User: The target is a putative bacterial tRNA (cytidine(34)-2'-O)-methyltransferase: MAVAQHHLKVALVEPEIPHNTGAVGRSCLALGAQLHLVHPMGFRLSAEQVRRSGLDYWQHVQPVMHDSLDEFIGAVPDPERFWLFTTKAGRNLYEVDFAESDWLVFGPESRGLPGQLLEANPDRLLRIPMATTHVRSLNLANAVSVALFEAWRQLNHPSAE

The starting binder is: MPRGPADLTPLERRRALGLLRYLIVKYREQREAAARGGATEEDRAETRRVARKIRELIRLLFN

This is the structural model for those sequences.
């Protein structure tokens, strides 16, 4: 029987688009991953905004909020177990083994993770591979789902019985 | 041991080192941007805050 427990985390650094954050929340809820949101954000997920966007499940997501990137980096339990998703990475997500307490970290939709974070962590960078050069990146919610489901697959569907 | 033991667990030490590494890169970039001109007082205040945090982390890690 595959191991059912994990403590995967998804962090959105300065997310810009409420609909994407909501969709990420759905993926996190579906897989039992904890969502972290890092300010500043250009929007709030008020009860009215959630209702208007059809995000009835959001009350169950209960994201952890962080006041700044600096504070978030200081709060990450193990910097060797966090992964920074960037189109600039040489290594793709299928080339690494995810562990049950890994963090999957994504940047703002318009500009990605800040360069100083990437420079400080060159061994933690992952890209989502693409078969074409006509698309440079995926929508944030799609990127999170791809990465989170692969990490979850590794932890919950090992080859052993 | 090359130094006296800190009260940090191995995980806490890794966390502090990770933050320190990030802040050092951030500080370098802040200084380079200021050298190019146009730094506001808010930019300079943020740079000083980062410098203080770096010193605190060095003290924590290395006594």
């Amino acid at each position: 029987m595959a191991v059912a427990q994990h403590h995967l985390k998804v962090a959105l650094v300065e997310p810009e688009i409420p609909h994407n954050t909501g969709a990420v929340g759905r993926s996190c809820l579906a897989l039992g991953a904890q969502l972290h949101l890092v300010h500043p954000m250009g929007f709030r997920l008020s009860a009215e905004q959630v209702r208007r966007s059809g995000l009835d499940y959001w009350q169950h997501v209960q994201p952890v909020m962080h006041d700044s990137l600096d504070e978030f980096i200081g709060a990450v339990p193990d910097p060797e177990r966090f992964w920074l998703f960037t189109t600039k990475a040489g290594r793709n997500l299928y080339e690494v083994d995810f562990a049950e307490s890994d963090w999957l970290v994504f940047g703002p939709e318009s500009r990605g993770l800040p360069g100083q974070l990437l420079e400080a962590n060159p061994d933690r960078l992952l890209r989502i591979p693409m078969a074409t050069t006509h698309v440079r990146s995926l929508n944030l919610a799609n990127a999170v789902s791809v990465a989170l489901f692969e990490a979850w697959r590794q932890l919950n569907h090992p080859s052993a019985e | 041991m090359p130094r006296g033991p800190a009260d940090l667990t191995p995980l806490e030490r890794r966390r502090a080192l990770g933050l320190l590494r990030y802040l050092i890169v951030k500080y370098r970039e802040q200084r380079e941007a200021a050298a190019r001109g146009g730094a506001t007082e808010e930019d300079r205040a943020e740079t000083r805050r980062v410098a203080r945090k770096i010193r605190e982390l060095i003290r924590l890690l290395f006594n």

All structures and binding outcomes here are computed, not measured.

Is it correct to say that the binder mutant Leu19Gly+Lys26Glu+Glu46Asp outperforms the starting design?

Reply: No, it is predicted to bind far worse, with no reliable pose. In the starting binder, Leu19 rests against the target's Ile73 and Gly74, and Lys26 forms a salt bridge with the target's Asp70. Glycine removes the packing side chain, glutamate reverses the charge, and Asp46 keeps an acid near Asp70. The starting design remains the current lead.

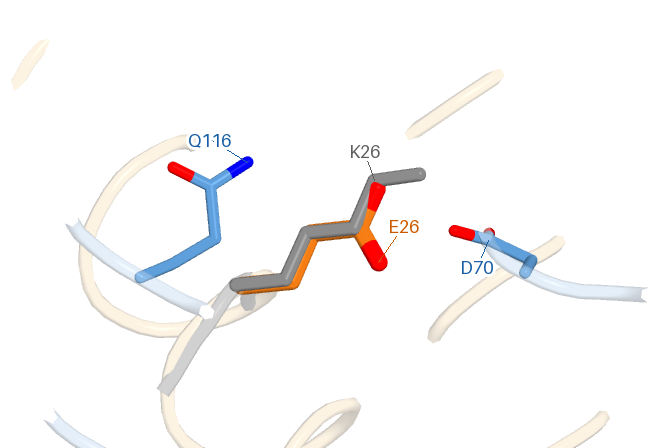
Lys26Glu overlaid on the earlier pose near Asp70 and Gln116, with the old side chain gray, the new one orange and target residues blue. Each close-up shows one of several predicted models, with close polar atoms joined by dashes; the description keeps to bonds found in a majority of the models.

User: Evaluate Glu29Ala+Glu46Leu: better binder, worse binder, or equivalent?

Reply: A far worse binder in the prediction, which cannot place it with confidence. Both substitutions remove like-charge neighbors: binder Glu29 lies near the target's Glu119, and Glu46, on the second helix, near its Asp70. That expected relief does not show. Alanine may lose Glu29's packing against target Gln116, but the cause is unclear.

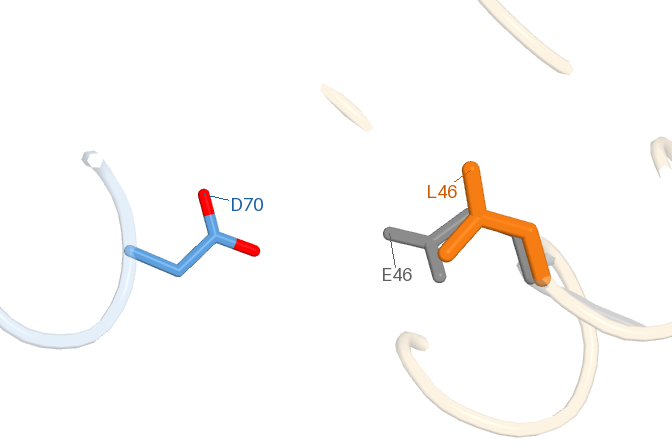
Glu46Leu overlaid on the earlier pose near target Asp70.

User: Could Leu19Tyr+Val25Ile weaken the interaction?

Reply: Unlikely; it is predicted to strengthen it, and this mutant becomes the current lead. Both sites lie on the binder's first helix. Where Leu19 touched the target's Ile73 and Gly74, tyrosine lies against Asp70 and Gly74 and hydrogen bonds to the Asp70 backbone. Ile25 meets the same target residues as valine, Gln116, Glu119 and Ala120, perhaps filling the space better. The gain belongs to the pair, and comes although binder Tyr22 loses contact with target Leu69 and Ile73.

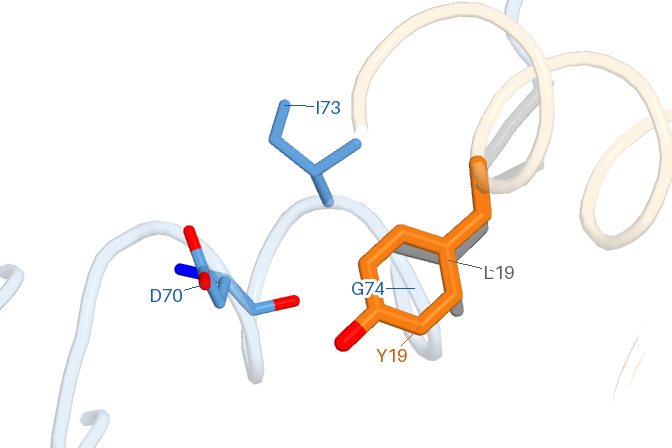
Leu19Tyr beside target Asp70, Ile73 and Gly74.

User: Does Arg13Ala+Gly18Asn outperform the current lead?

Reply: No, predicted binding is far worse. Binder position 13 has no lasting target contact either way. Asn18 reaches the target's Pro79, which glycine did not, and binder Arg15 gains a hydrogen bond to the backbone of target Pro77. These added contacts do not explain the drop, though position 18 may have little room for a side chain.

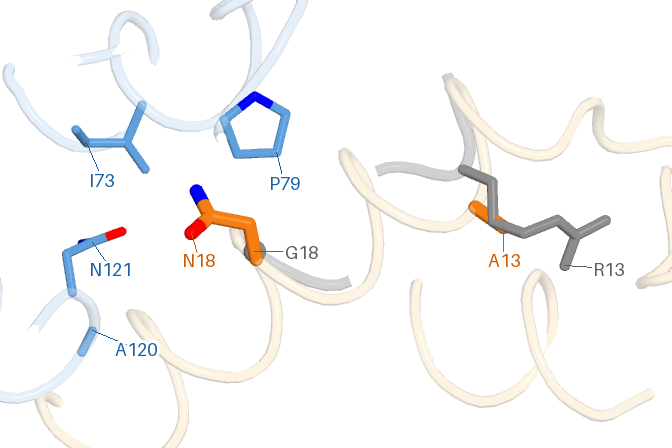
Gly18Asn and Arg13Ala with target Ile73, Pro79, Ala120 and Asn121.

User: Is Lys26Leu+Arg28Tyr+Glu46Lys better, worse or equivalent?

Reply: Far worse, as modelled, and its placement is uncertain. Binder Lys26 and Arg28 form salt bridges with the target's Asp70 and Glu119, respectively, and neutral replacements cannot do that. Any attraction between the new Lys46 and Asp70 apparently fails to compensate.

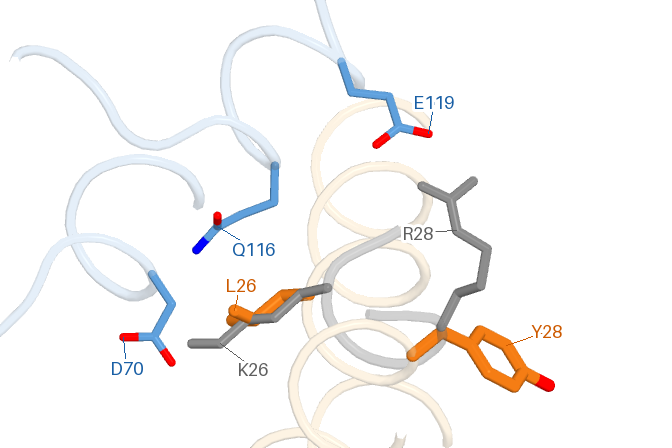
Lys26Leu and Arg28Tyr with target Asp70, Gln116 and Glu119.

User: Could Arg15Lys+Arg21Met weaken binding?

Reply: Yes, it is predicted to weaken it greatly, leaving no dependable pose. Binder Arg15 and Arg21 hydrogen bond to the target backbone at Val76 and Ala120, respectively. Lysine keeps the charge but has a shorter reach, while methionine cannot donate such a bond. Either change could contribute.

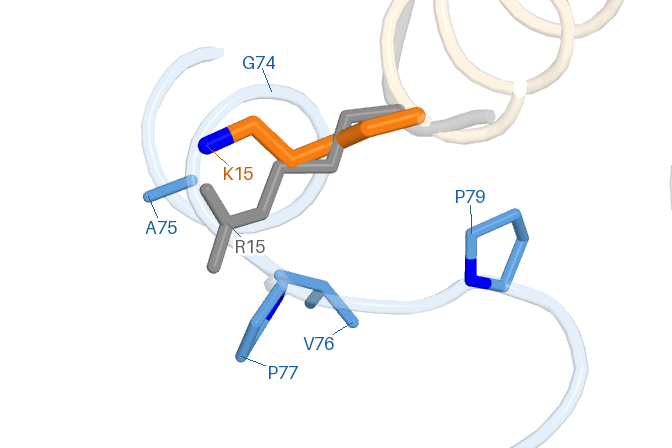
Arg15Lys with target Gly74, Ala75, Val76, Pro77 and Pro79.

User: Is it correct that Tyr22Phe+Glu46Phe beats the current lead?

Reply: No, it falls far behind in the prediction, without a settled binding mode. Binder Tyr22 sits against the target's Asp70, Gln116 and Leu117 and hydrogen bonds to Asp70. Phenylalanine keeps the ring but lacks the hydroxyl, which suggests that bond matters. However, the bulky replacement for Glu46, also near Asp70, could be responsible too.

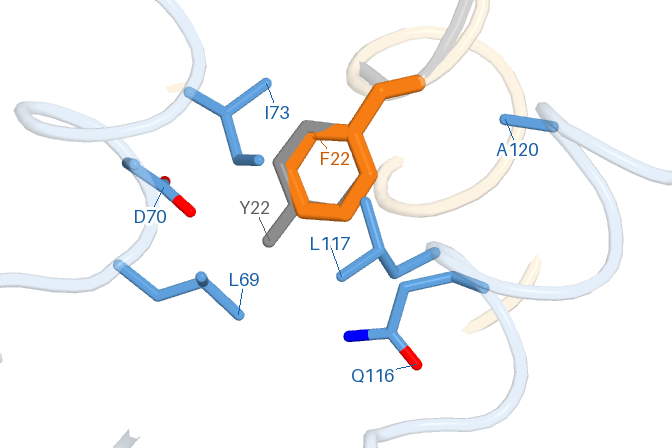
Tyr22Phe overlaid on the earlier pose among target Leu69, Asp70, Ile73, Gln116, Leu117 and Ala120.

User: How does Arg15Ile+Tyr22Ile+Glu29Ser compare?

Reply: It is a far worse binder by prediction, with no trustworthy pose. Isoleucine cannot supply the side-chain hydrogen bonds that binder Arg15 and Tyr22 make to the target's Val76 backbone and Asp70. It also lacks tyrosine's broad ring, and Ser29 offers target Gln116 less surface than glutamate does.

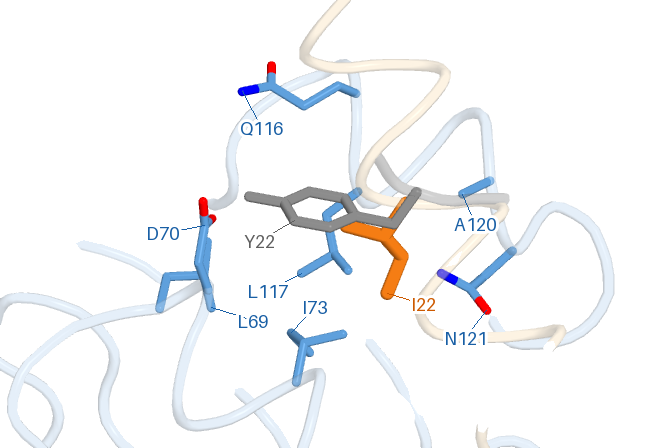
Tyr22Ile overlaid on the earlier pose among target Leu69, Asp70, Ile73, Gln116, Leu117, Ala120 and Asn121.

User: Might Lys26Glu+Arg28Lys weaken the interaction?

Reply: Yes, severely, according to a prediction that finds no convincing complex. Binder Glu26 would face the target's Asp70 with a like charge in place of a salt bridge. Lys28 could in principle still pair with target Glu119, so the charge reversal is the likelier cause, although it is not tested alone.

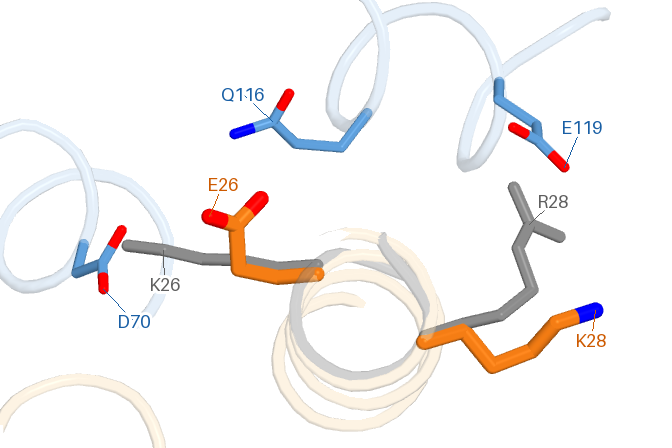
Lys26Glu and Arg28Lys overlaid on the earlier pose near target Asp70, Gln116 and Glu119.

User: Does Arg14Tyr+Ile25Ser outperform the current lead?

Reply: No, computed binding is far poorer and the pose is unresolved. Binder Arg14 forms salt bridges with Asp78 and Glu80 in a target loop and leans on Pro79. Tyrosine has no positive charge for those acids. Further along the helix, small, polar serine probably gives up much of Ile25's packing against the target's Gln116, Glu119 and Ala120.

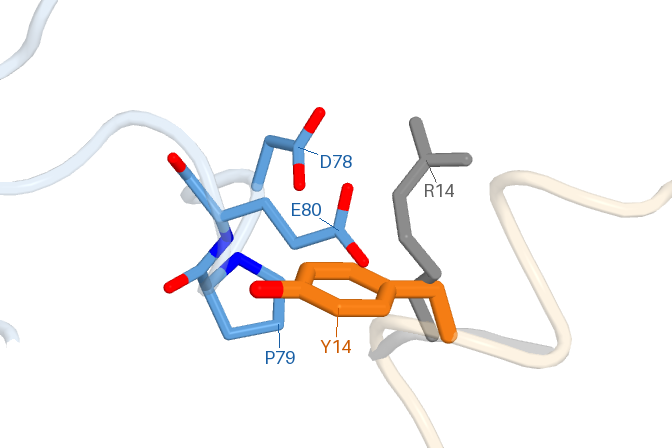
Arg14Tyr overlaid on the earlier pose near target Asp78, Pro79 and Glu80.

User: Evaluate Arg14Thr+Arg21Phe+Glu46Lys.

Reply: A far worse binder, as predicted, with no clear docking position. Threonine is too short and uncharged to replace binder Arg14 at the target's Asp78 and Glu80. Phenylalanine cannot reproduce Arg21's hydrogen bond to the backbone of target Ala120. A lysine near target Asp70 again brings no rescue.

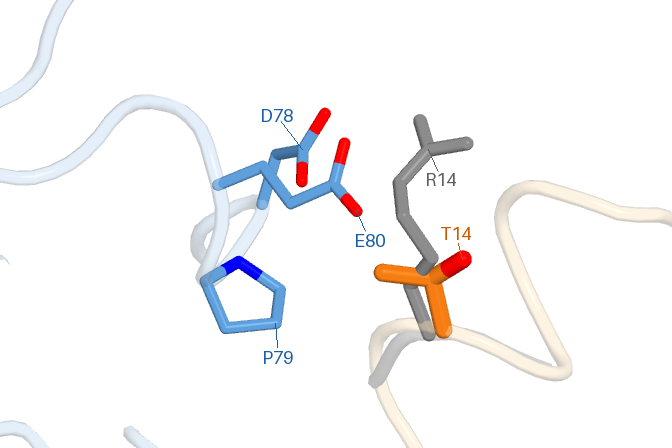
Arg14Thr overlaid on the earlier pose near target Asp78, Pro79 and Glu80.

User: Could Arg15Lys+Leu23Asn+Glu29Lys weaken binding?

Reply: Yes, it is predicted to bind worse. Binder Lys15 hydrogen bonds to the target backbone at Ala75 instead of Val76, and Asn23 loses leucine's faint contact with target Asp70. Lys29 gains a salt bridge with target Glu119 and touches Gly115 and Gln116, while binder Tyr22 regains target Ile73. A new salt bridge thus does not guarantee a better design. Because Lys15 permits a pose here, Arg21Met looks the more suspect half of the earlier Arg15Lys+Arg21Met mutant.

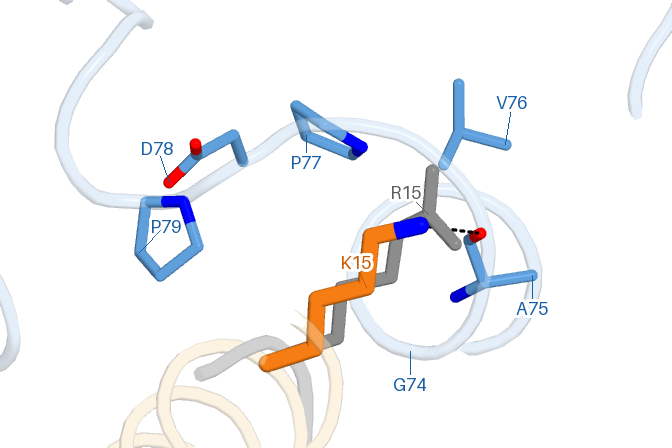
Arg15Lys with target Gly74, Ala75, Val76, Pro77, Asp78 and Pro79.

User: Is it correct that Tyr19Phe+Ile25Val+Glu29Tyr outperforms the current lead?

Reply: No, predicted performance is on par, so the current lead stays. Binder Phe19 loses the backbone hydrogen bond but covers the target's Asp70, Ile73 and Gly74, and Val25 keeps isoleucine's partners. Tyr29 hydrogen bonds to target Glu119 and lies against Gly115 and Gln116. Elsewhere, binder Arg15 lets go of target Ala75 and Val76, and Tyr22 trades Gln116 for Ile73. Gains and losses may cancel, but the hydroxyl at position 19 appears dispensable in this combination.

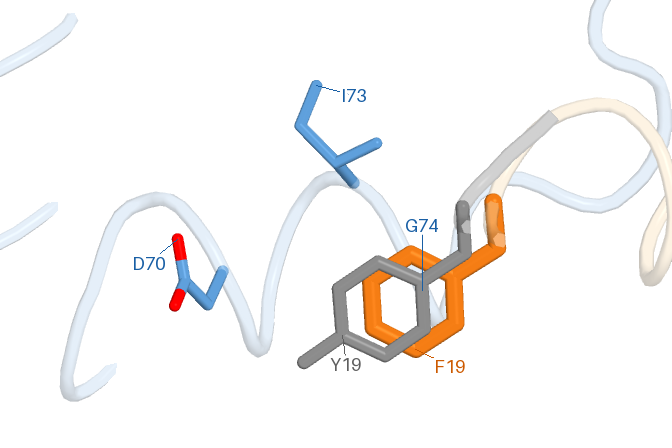
Tyr19Phe beside target Asp70, Ile73 and Gly74.

User: Is Arg14Leu+Arg15Glu better, worse or equivalent?

Reply: Far worse in the model, which cannot dock it reliably. Leucine cannot form binder Arg14's salt bridges with the target's Asp78 and Glu80. Glutamate cannot donate Arg15's hydrogen bond to the backbone of target Val76, and it brings negative charge toward an already acidic loop.

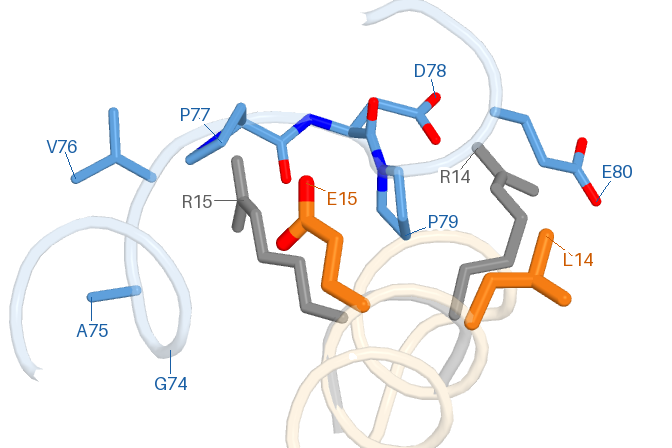
Arg15Glu and Arg14Leu overlaid on the earlier pose along target Gly74 through Glu80.

User: Could Tyr22Met+Ile25Arg+Lys26Asn weaken the interaction?

Reply: Yes, a large loss is predicted, with no credible pose. The target's Asp70 would lose both its hydrogen bond from binder Tyr22 and its salt bridge with Lys26. Arg25 also puts a long, charged side chain where compact isoleucine fits against target Gln116, Glu119 and Ala120.

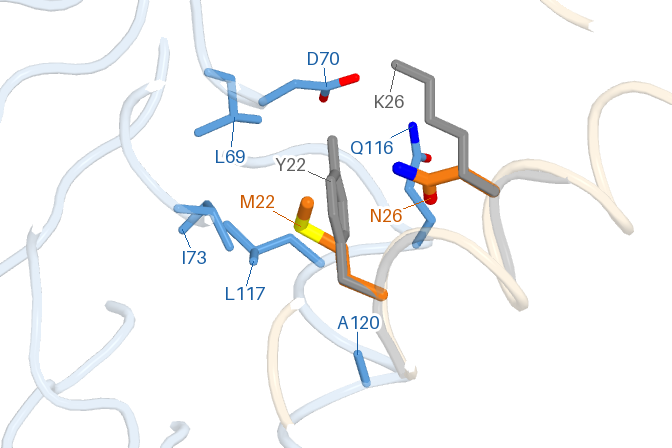
Tyr22Met and Lys26Asn overlaid on the earlier pose among target Leu69, Asp70, Ile73, Gln116, Leu117 and Ala120.

User: Does Glu29Asp+Glu32Ala+Ala51Gly outperform the current lead?

Reply: Yes, it is predicted to bind better and becomes the current lead. Binder Asp29 still touches the target's Gln116 and now hydrogen bonds to it, while the shorter acid no longer sits close to target Glu119. Binder positions 32 and 51 make no lasting target contact before or after. Asp29 is therefore the most visible explanation, though indirect effects of the other substitutions cannot be excluded.

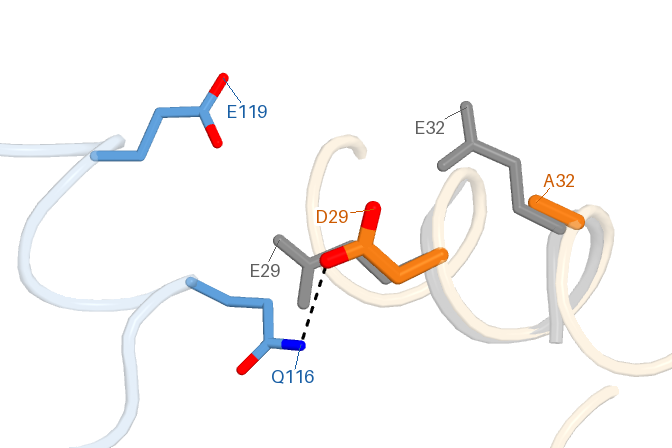
Glu29Asp and Glu32Ala with target Gln116 and Glu119.

User: Evaluate Pro2Glu+Asn63Ala.

Reply: Equivalent in predicted binding, so it is not carried forward. Both positions lie in loops at the binder's ends, and neither the old nor the new side chains engage the target, which probably explains the tolerance.

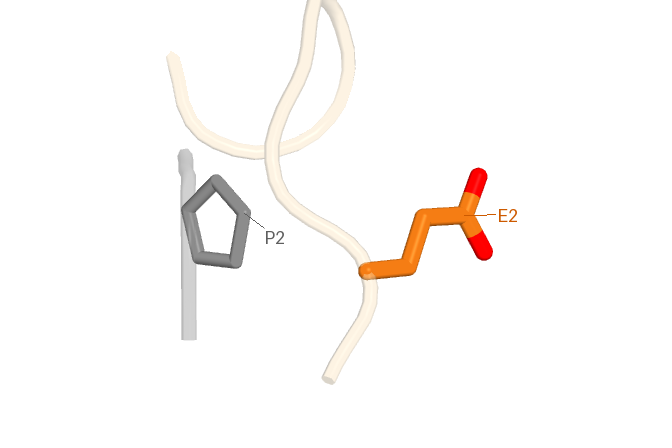
Pro2Glu, with the old binder overlaid on the new pose and no target residue near enough to draw.

User: Could Arg55Ala+Phe62Tyr weaken binding?

Reply: Unlikely; it is predicted to stay similar, and the current lead is kept. Both sites are on the binder's second helix, with no persistent target contact in either version. Losing this arginine seems to cost little, presumably because it has no partner on the target.

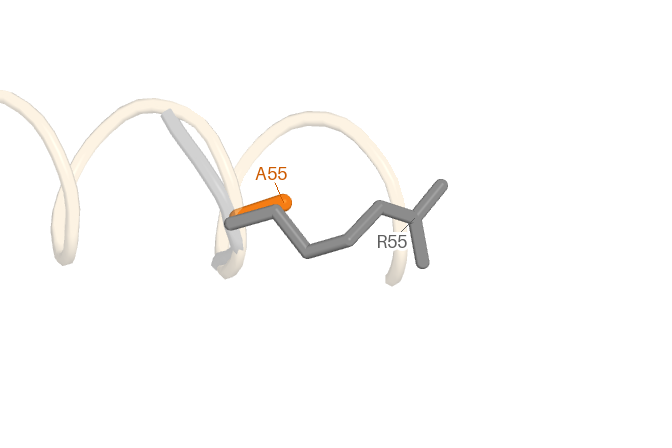
Arg55Ala, with no target residue near enough to draw.

User: Is it correct that Arg21Phe+Lys26Tyr+Glu46Arg beats the current lead?

Reply: No, it is predicted to bind far worse and has no well-defined pose. The aromatic replacements give up binder Arg21's hydrogen bond to the target's Ala120 backbone and Lys26's salt bridge with target Asp70. Arg46 puts a positive charge near Asp70, but apparently cannot make up for them.

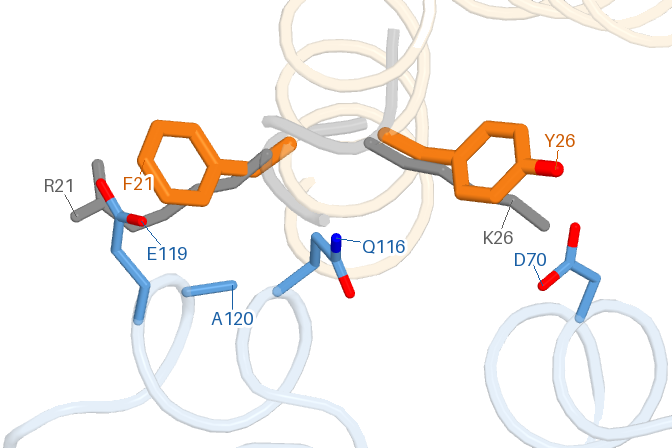
Arg21Phe and Lys26Tyr overlaid on the earlier pose near target Asp70, Gln116, Glu119 and Ala120.

User: Which design is best overall?

Reply: The one carrying Leu19Tyr+Val25Ile+Glu29Asp+Glu32Ala+Ala51Gly. It is predicted to bind far better than the starting design, with a confidently modelled interface.

Its sequence is: MPRGPADLTPLERRRALGYLRYLIIKYRDQRAAAARGGATEEDRAETRRVGRKIRELIRLLFN

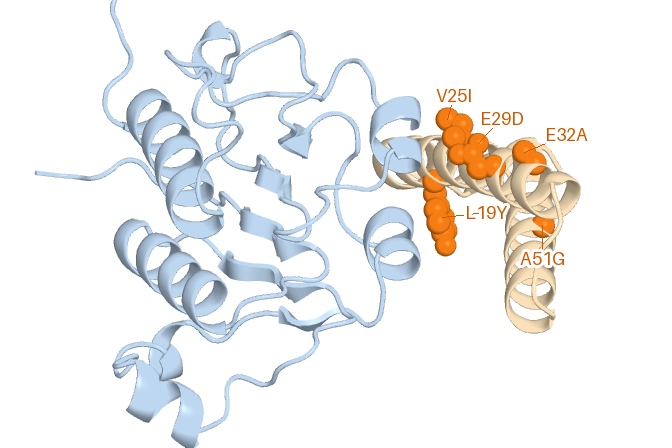
The whole final complex, with the target pale blue, the binder pale orange and side chains that differ from the start as orange spheres.

User: What does this target want from a binder?

Reply: The predictions favor a helix that meets the target's acids with positive charges: binder Arg14 at Asp78 and Glu80, Lys26 at Asp70, and Arg28 at Glu119. In the best design, Arg49 on the second helix also pairs with Asp70. Binder Arg15 and Arg21 supply long hydrogen bond donors for the target backbone at Val76 and Ala120.

Between these, the models favor Tyr22, with its ring against target Gln116 and Leu117 and its hydroxyl at Asp70. Binder position 19 suits an aromatic ring over target Gly74, and position 25 a branched hydrophobic side chain against Gln116, Glu119 and Ala120. Position 29 does best in the mutant with aspartate bonded to target Gln116.

The predictions argue against removing or reversing the interface's positive charges, replacing Tyr22, putting polar residues at position 25 or enlarging Gly18. Every mutant that changes binder Glu46 also fares badly despite its like charge near target Asp70, though each alters other interface residues too. The binder's ends and positions 55 and 62 appear tolerant. Since all substitutions come in combinations, each single-position preference remains an inference.